Side-chain changes in a minibinder against the copper chaperone PCu(A)C

The surface covered by the binder consists of strands and adjoining loops, rich in methionine and proline, on the copper chaperone PCu(A)C from Zooshikella ganghwensis. The binder is a helical protein of 74 residues. All structures and binding outcomes described here are computed rather than measured.

Target sequence: MSDVYVRAMPPTAQNTAGYMQIHNHSKQPVSLIKAESPIAKNVELHLSKMSEGVMKMIQQKEIMVPAEGSTHLKPGGLHIMFLGLNEPSKAGSKTTLKLTFSNGEQLTVDASIMKTPNPRGDMKHVQK

Starting binder sequence: DLSPEFAARAYKKMSDEQFDVFEMLFMIMESARSPKLRRRVRRLMRRLLHLVKNGGSRREFDRIIDDAYDLDDQ

The two are predicted to dock like this:
């Protein structure tokens, strides 16, 4: 797991999305099949796709990660959808994600809530 | 101009950052309960699509982001 973050949203938003890169170091493909978080009533696996000028977000039963490979959850593609936020998704906060995989493994990861886009997440902000 | 053809052409030209903002606006739209909020979000989406098509400035793009984070339901 790397680059785990959740999109900060204005207070009017009732949903948000989480993004990460999932690494599979095993010789067998595995699938992410479930996600849970304390900040939302429901957490789902989704795919954003643009078709005929219309964006759609389509729930997925699983997100496959190839053997000895990785799968990138990123804006405009695969993501973790947080439905029914208990509190506004505020930049600077943190939450956790509990991830369940098809091989029975469960992982709990920390996620930073941050404003997006943040293409310069590596930028040093020691200015002034 | 929000025709499906216009939106499809704009989508193909979007940078990763522009796509990120478009997805954020779409998510706000999908959960919006008031017609007023939906209209404001739709207006921001139009501004973004127009900027993508015509190659607008970074300042204009940043303003769209700021306006999105300032959205409220009154």
């Amino acid at each position: 797991m790397s680059d785990v973050y959740v999109r900060a949203m204005p207070p009017t938003a009732q949903n948000t999305a989480g993004y990460m890169q999932i690494h599979n170091h095993s010789k067998q493909p595995v699938s992410l099949i479930k996600a849970e978080s304390p900040i939302a009533k429901n957490v789902e696996l989704h795919l954003s796709k643009m078709s005929e000028g219309v964006m759609k977000m389509i729930q997925q039963k699983e997100i496959m990660v190839p053997a000895e490979g990785s799968t990138h959850l990123k804006p405009g593609g695969l993501h973790i959808m947080f439905l029914g936020l208990n509190e506004p998704s505020k930049a600077g906060s943190k939450t956790t994600l509990k991830l369940t995989f098809s091989n029975g493994e469960q992982l709990t990861v920390d996620a930073s809530i941050m404003k997006t886009p943040n293409p310069r997440g590596d930028m040093k902000h020691v200015q002034k | 101009d929000l025709s499906p053809e216009f939106a499809a052409r704009a989508y193909k030209k979007m940078s990763d950052e522009q796509f990120d903002v478009f997805e954020m606006l779409f998510m706000i739209m999908e959960s919006a309960r008031s017609p007023k909020l939906r209209r404001r979000v739709r207006r921001l989406m139009r501004r973004l699509l127009h900027l993508v098509k015509n190659g607008g400035s970074r300042r204009e793009f940043d303003r769209i982001i700021d306006d999105a984070y300032d959205l409220d339901d009154q």

Each design is made from, and compared with, the best one so far, called the working design. Mutations are always in the binder.

1. S31D and L71D are introduced together. Binder Ser31, in helix 2, rests against target Gln14, while the loop residue Leu71 only grazes target Pro10, Pro11 and Thr12. With both in place, predicted binding is weaker than for the starting design, which is retained. The aspartates keep the same neighbors without adding hydrogen bonds, and helix 2 loses contacts with target Asn15 and Pro117. Either new charge may be costly without a polar partner.

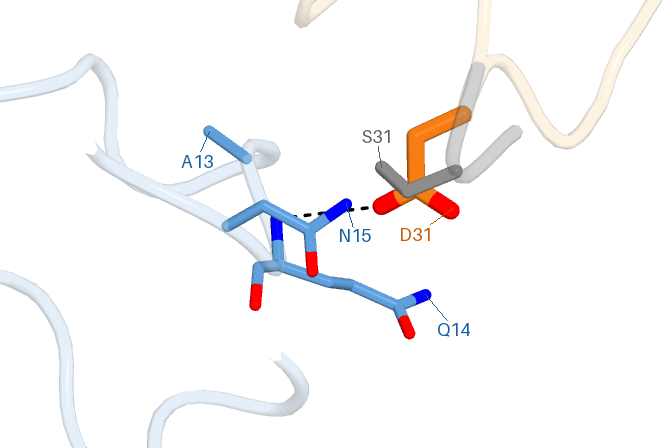
S31D beside target Ala13, Gln14 and Asn15, with the old side chain gray, the new one orange and target residues blue. In every panel, a dashed line is a polar contact in that particular model; some don't hold up in repeat predictions, and the text doesn't count them.

2. Y11F removes the hydroxyl from a helix 1 tyrosine that lies against target Met50. The prediction is a probable improvement, and this becomes the working design. Phe11 keeps the contact with Met50 and also reaches target Gly53 and Val54. A ring with no hydroxyl to desolvate probably settles more easily onto this nonpolar patch.

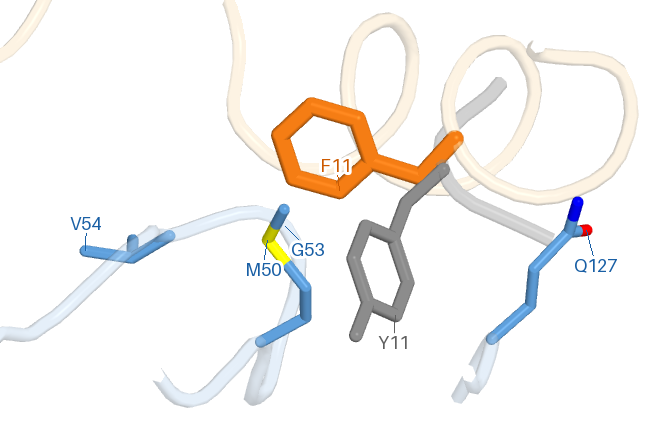
Y11F with target Met50, Gly53 and Val54.

3. D20E and F26I both alter helix 2. Binder Asp20 forms a salt bridge and a backbone hydrogen bond with target Arg7, and Phe26 covers target Met55 and Met57. As long as this pair is included, the binder is expected to underperform the working design, so neither is kept. Glu20 gains a hydrogen bond to the backbone of target Asn118 but loses the salt bridge, and Ile26 no longer reaches Met57. Either loss could be responsible.

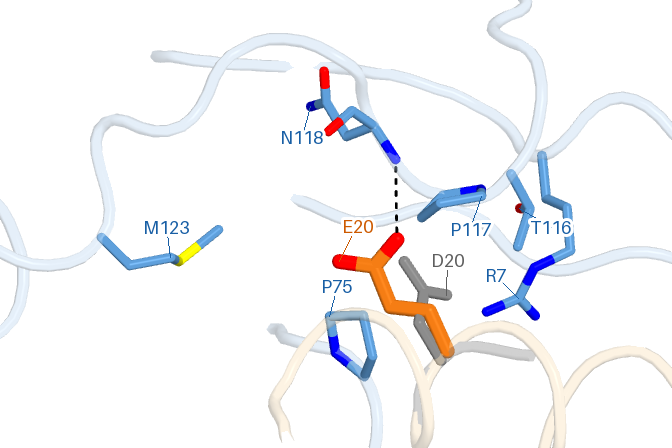
D20E with target Arg7, Pro75, Thr116, Pro117 and Asn118.

4. F11Q and I28M are evaluated next. Binder Phe11 lies over target Met50, Gly53 and Val54, and Ile28, in helix 2, meets target Met9 and Pro10. The result is predicted to bind far more loosely than the working design and is dropped. Gln11 retains only Met50, Met28 retains only Pro10, and the binder shifts on the target. Thinner nonpolar packing at two separate sites plausibly lets it slip.

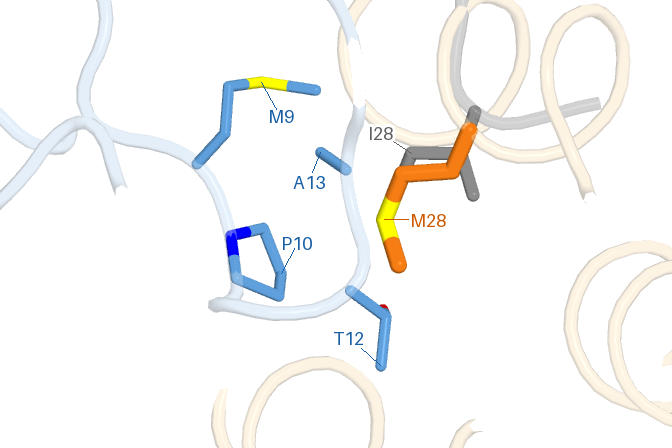
I28M with target Met9, Pro10, Thr12 and Ala13.

5. I65A shortens a helix 4 side chain that contacts target Pro117. Compared with the working design, predicted binding is worse, and the mutation is not adopted. Ala65 hardly reaches the proline. A salt bridge appears between binder Asp16 and target Lys74, but it apparently does not offset the lost packing.

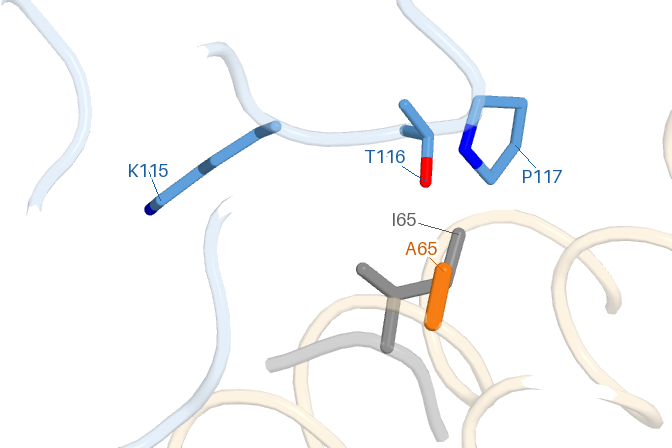
I65A with target Lys115, Thr116 and Pro117.

6. S31E is combined with I65A, replacing the binder serine beside target Gln14 and the isoleucine against target Pro117. Following these mutations, the modelled complex is more stable, and both enter the working design. Glu31 hydrogen-bonds to the backbone of Gln14, and Ala65 now touches Pro117. Since I65A alone was unfavorable, the gain can be assigned to S31E, at least in this combination. Glutamate probably has the reach for a bond that neither serine nor the aspartate of design 1 makes.

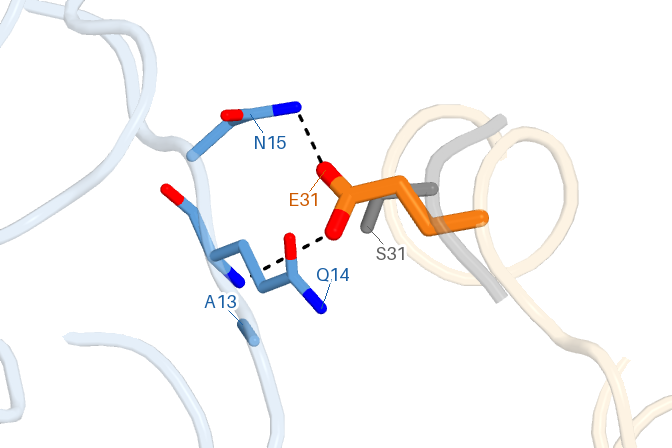
S31E with target Ala13, Gln14 and Asn15.

7. P4I and H50R lie in helices 1 and 3. Binder Pro4 brushes target Glu52 and Gly53, and His50 has no lasting contact with the target. With the pair in place, predicted binding is about the same as for the working design, which stays unchanged. Ile4 leans on Glu52, while Arg50 remains out of contact. A small addition at the rim of the interface seems to count for little.

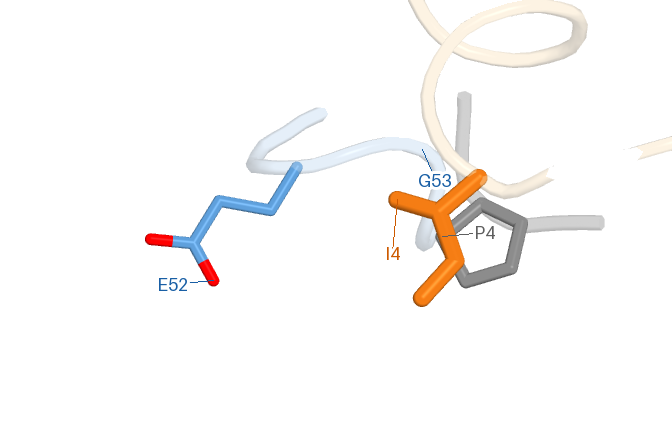
P4I with target Glu52 and Gly53.

8. D72M replaces an aspartate in the loop after helix 4 that scarcely touches target Thr12. The computed effect is a large impairment, and Asp72 stays. Met72 does make new contacts, with target Pro10, Thr12 and Ala13. However, binder Tyr69 loses its hydrogen bond to the backbone of target Ala8, and both Tyr69 and binder Met24 lose packing against target Thr116. The methionine may gain its place by displacing more valuable interactions.

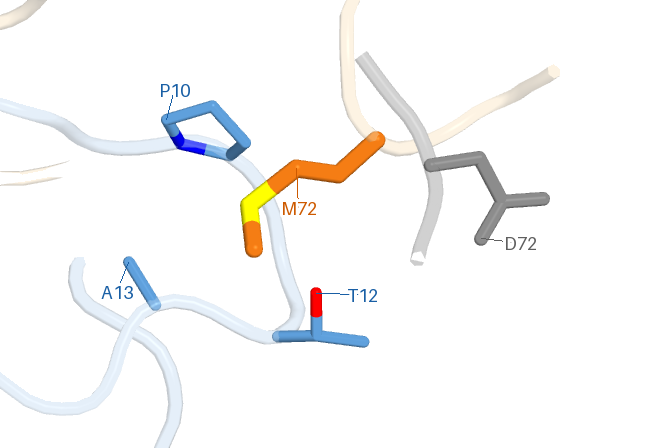
D72M with target Pro10, Thr12 and Ala13.

9. E23R and M27T change the middle of helix 2. Binder Glu23 forms a salt bridge with target Arg7 and hydrogen bonds with Tyr19, Ser48 and the Gly76 backbone; binder Met27 contacts target Asn15, Thr16, Met57 and Met81. A binder carrying both is expected to fall far short of the working design, and they are discarded. Arg23 bonds to target Ser48 and His79 but cannot pair with Arg7, while Thr27 touches only target Met9 and Asn15. Charge reversal and lost methionine packing may both contribute.

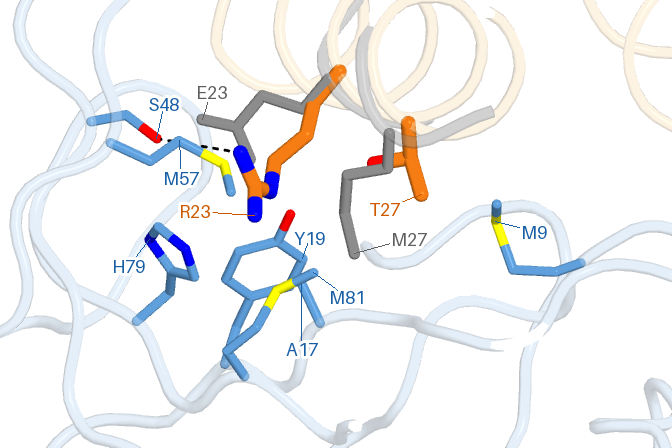
E23R and M27T with target Met9, Tyr19, Ser48, Met57, His79 and Met81.

10. E17Y and Y69V are evaluated together. Binder Glu17, in helix 2, skims target Thr116 to Asn118. Tyr69, in helix 4, hydrogen-bonds to the backbones of target Ala8 and Thr116 and lies against Met9, Pro10 and Lys115. The resulting binder is predicted to be much looser than the working design and is set aside. Tyr17 touches Thr116, but Val69 keeps only Lys115. Losing the tyrosine that bridges two target segments is the likelier cause, although it is not tested alone.

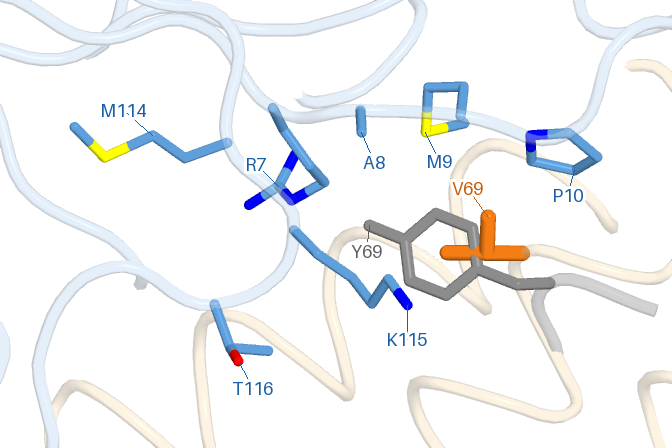
Y69V with target Ala8, Met9, Pro10, Lys115 and Thr116.

11. F11Q is paired with F19E. Binder Phe11 covers target Met50, Gly53 and Val54, and Phe19, in helix 2, contacts target Met50, Met55, Pro75 and Gly76. Against the working design, the prediction is far worse, so both phenylalanines remain. Gln11 makes no persistent contact, and Glu19 only skirts Pro75 and Gly76. Polar side chains are probably poor substitutes for rings on this methionine-rich surface.

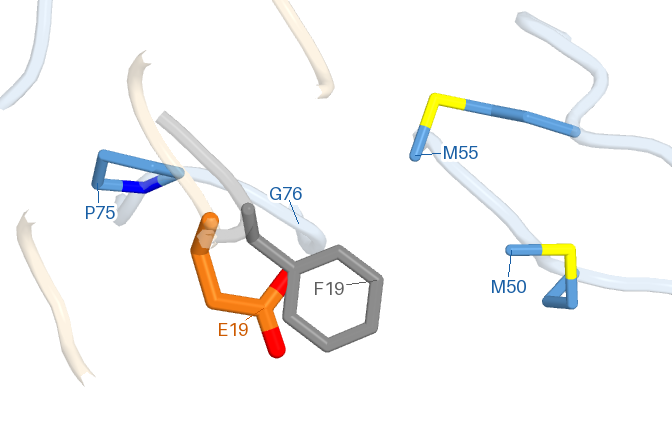
F19E with target Met50, Met55, Pro75 and Gly76.

12. E23R is now combined with F61I. Binder Glu23 holds the polar network around target Arg7, Tyr19 and Ser48, and Phe61, in helix 4, touches target Pro117. Following these mutations, the modelled complex is less stable, and neither is carried forward. Arg23 hydrogen-bonds to target Tyr19, Ser48 and the Pro75 backbone, but the salt bridge is gone, and Ile61 loses steady contact. As in design 9, a positive charge near Arg7 is a plausible liability, though the second mutation clouds the attribution.

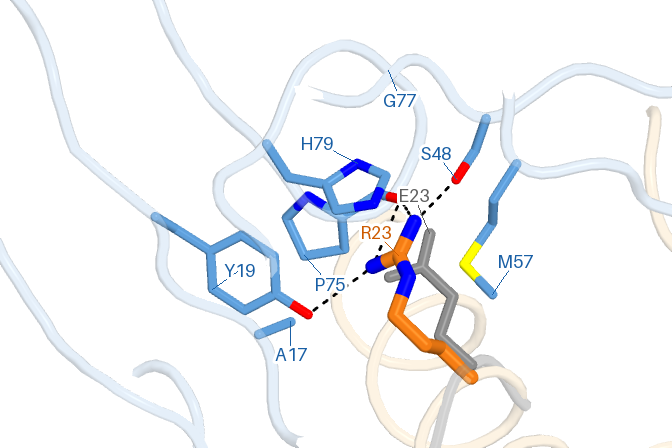
E23R with target Tyr19, Ser48, Met57, Pro75 and His79.

13. D16W and M24D both fall in helix 2. Binder Asp16 forms a salt bridge with target Lys74, and Met24 nestles among target Arg7, Met9, Pro10 and Thr116. With both in place, predicted binding is weaker, and the working design stands. Trp16 lies against target His72 and Lys74 without the charge pairing. Asp24 gains a salt bridge to Arg7 but gives up Pro10 and Thr116, and binder Asp20 loses hydrogen bonds to Arg7 and Thr116. The new salt bridge apparently cannot repay these combined losses.

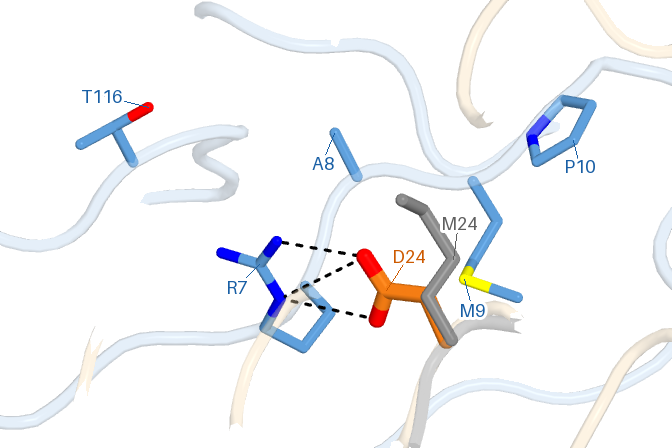
M24D with target Arg7, Met9, Pro10 and Thr116.

14. F11L and E31A replace the binder ring over target Met50, Gly53 and Val54 and the glutamate bonded to the backbone of target Gln14. The prediction is a severe impairment, and the pair is rejected. No reliable bound arrangement emerges, so new contacts cannot be described. Weakening two distant attachment points at once may be the reason, but their shares are unknown.

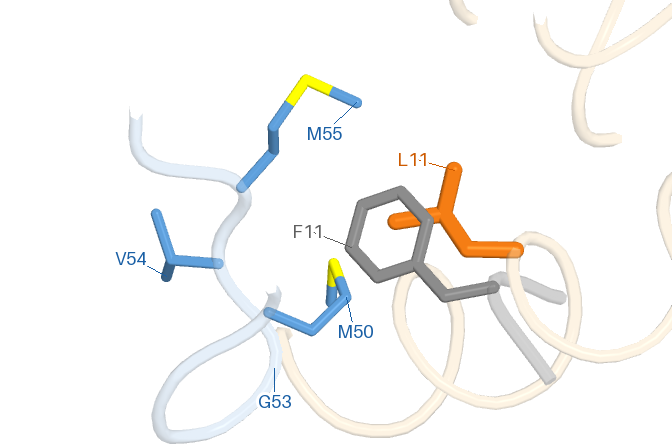
F11L with target Met50, Gly53, Val54 and Met55.

15. D20S is combined with H50R. Binder Asp20 has a salt bridge and a backbone hydrogen bond to target Arg7, bonds to Thr116 and touches Pro75; binder His50 makes no steady contact. With this pair included, the binder is expected to outbind the working design, and it takes over that role. Ser20 keeps Pro75 and the Thr116 hydrogen bond but releases Arg7, and Arg50 still lacks a partner. The contacts do not explain the gain. Serine may be cheaper to bury while binder Glu23 still pairs with Arg7, but neither mutation is tested alone.

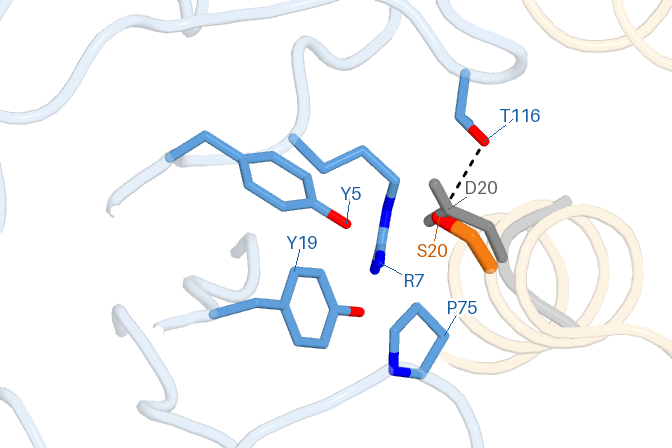
D20S with target Arg7, Tyr19, Pro75 and Thr116.

16. F26L is evaluated alone, at the helix 2 position that covers target Met55 and Met57. The resulting binder is predicted to be about as tight as the working design, and Phe26 is kept. Leu26 contacts both methionines, whereas the isoleucine of design 3 reached only Met55. This site seems to need nonpolar reach more than an aromatic ring.

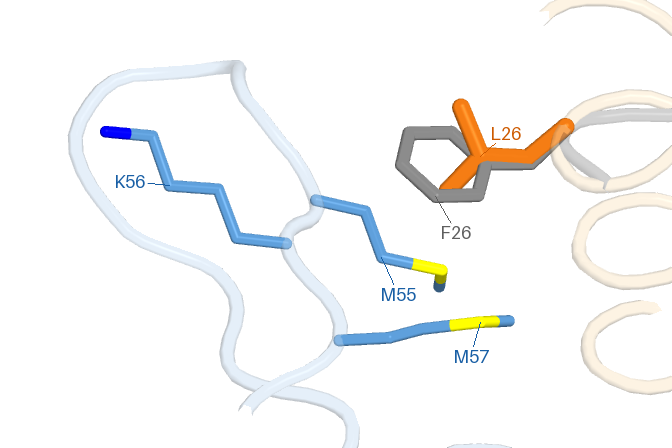
F26L with target Met55, Lys56 and Met57.

17. A65Y enlarges the helix 4 residue that touches target Pro117. Relative to the working design, predicted binding is far worse, and Ala65 remains. Tyr65 leaves Pro117 for target Lys115 and Thr116, hydrogen-bonding to the Lys115 backbone. Binder Ser20 switches its hydrogen bonding from Thr116 to target Arg7, and binder Val21 also loses Thr116. A site that accommodates isoleucine or alanine may be too tight for tyrosine, which appears to pry the target loop away from helix 2.

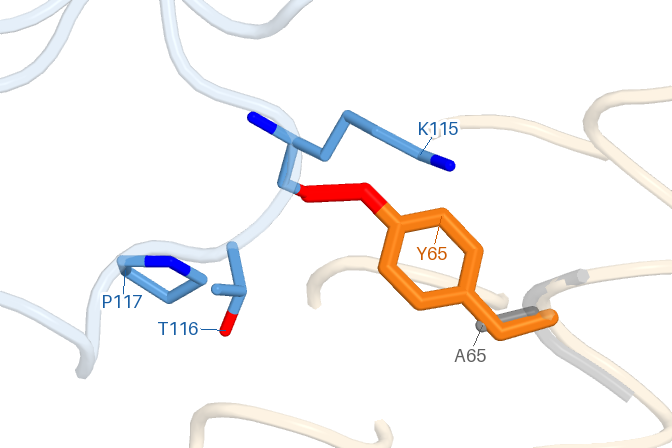
A65Y with target Lys115, Thr116 and Pro117.

The best design overall is design 15, which carries Y11F, D20S, S31E, H50R and I65A. It is predicted to bind far better than the starting design, and its interface is modelled with confidence.

Final binder sequence: DLSPEFAARAFKKMSDEQFSVFEMLFMIMEEARSPKLRRRVRRLMRRLLRLVKNGGSRREFDRIADDAYDLDDQ

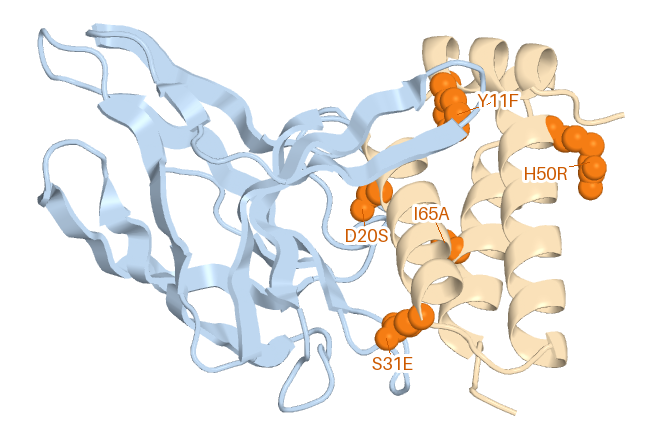
The whole final complex, with the target pale blue, the binder pale orange and side chains that differ from the start as orange spheres.

The predictions favor a binder that covers the target's methionines with nonpolar side chains. Phenylalanine suits binder position 11, over target Met50, Gly53 and Val54, and either phenylalanine or leucine serves at 26, over Met55 and Met57. Binder Phe19, Met24, Met27 and Ile28 extend this surface, with Phe61 against target Pro117, although these were replaced only in pairs of mutations.

Polar groups are favored where they have well-placed partners: binder Glu23 with target Arg7, Tyr19 and Ser48; Glu31 with the Gln14 backbone; Ser20 with Thr116; and Tyr69 with the Ala8 and Thr116 backbones. Position 65 is best left to a modest nonpolar residue, with alanine favored only in company with Glu31.

The predictions disfavor tyrosine at 65 and methionine at 72, both of which add contacts while disturbing existing ones. With less certainty, they also disfavor arginine at 23, a small residue at 69, and polar replacements at 11, 19, 24 or 27.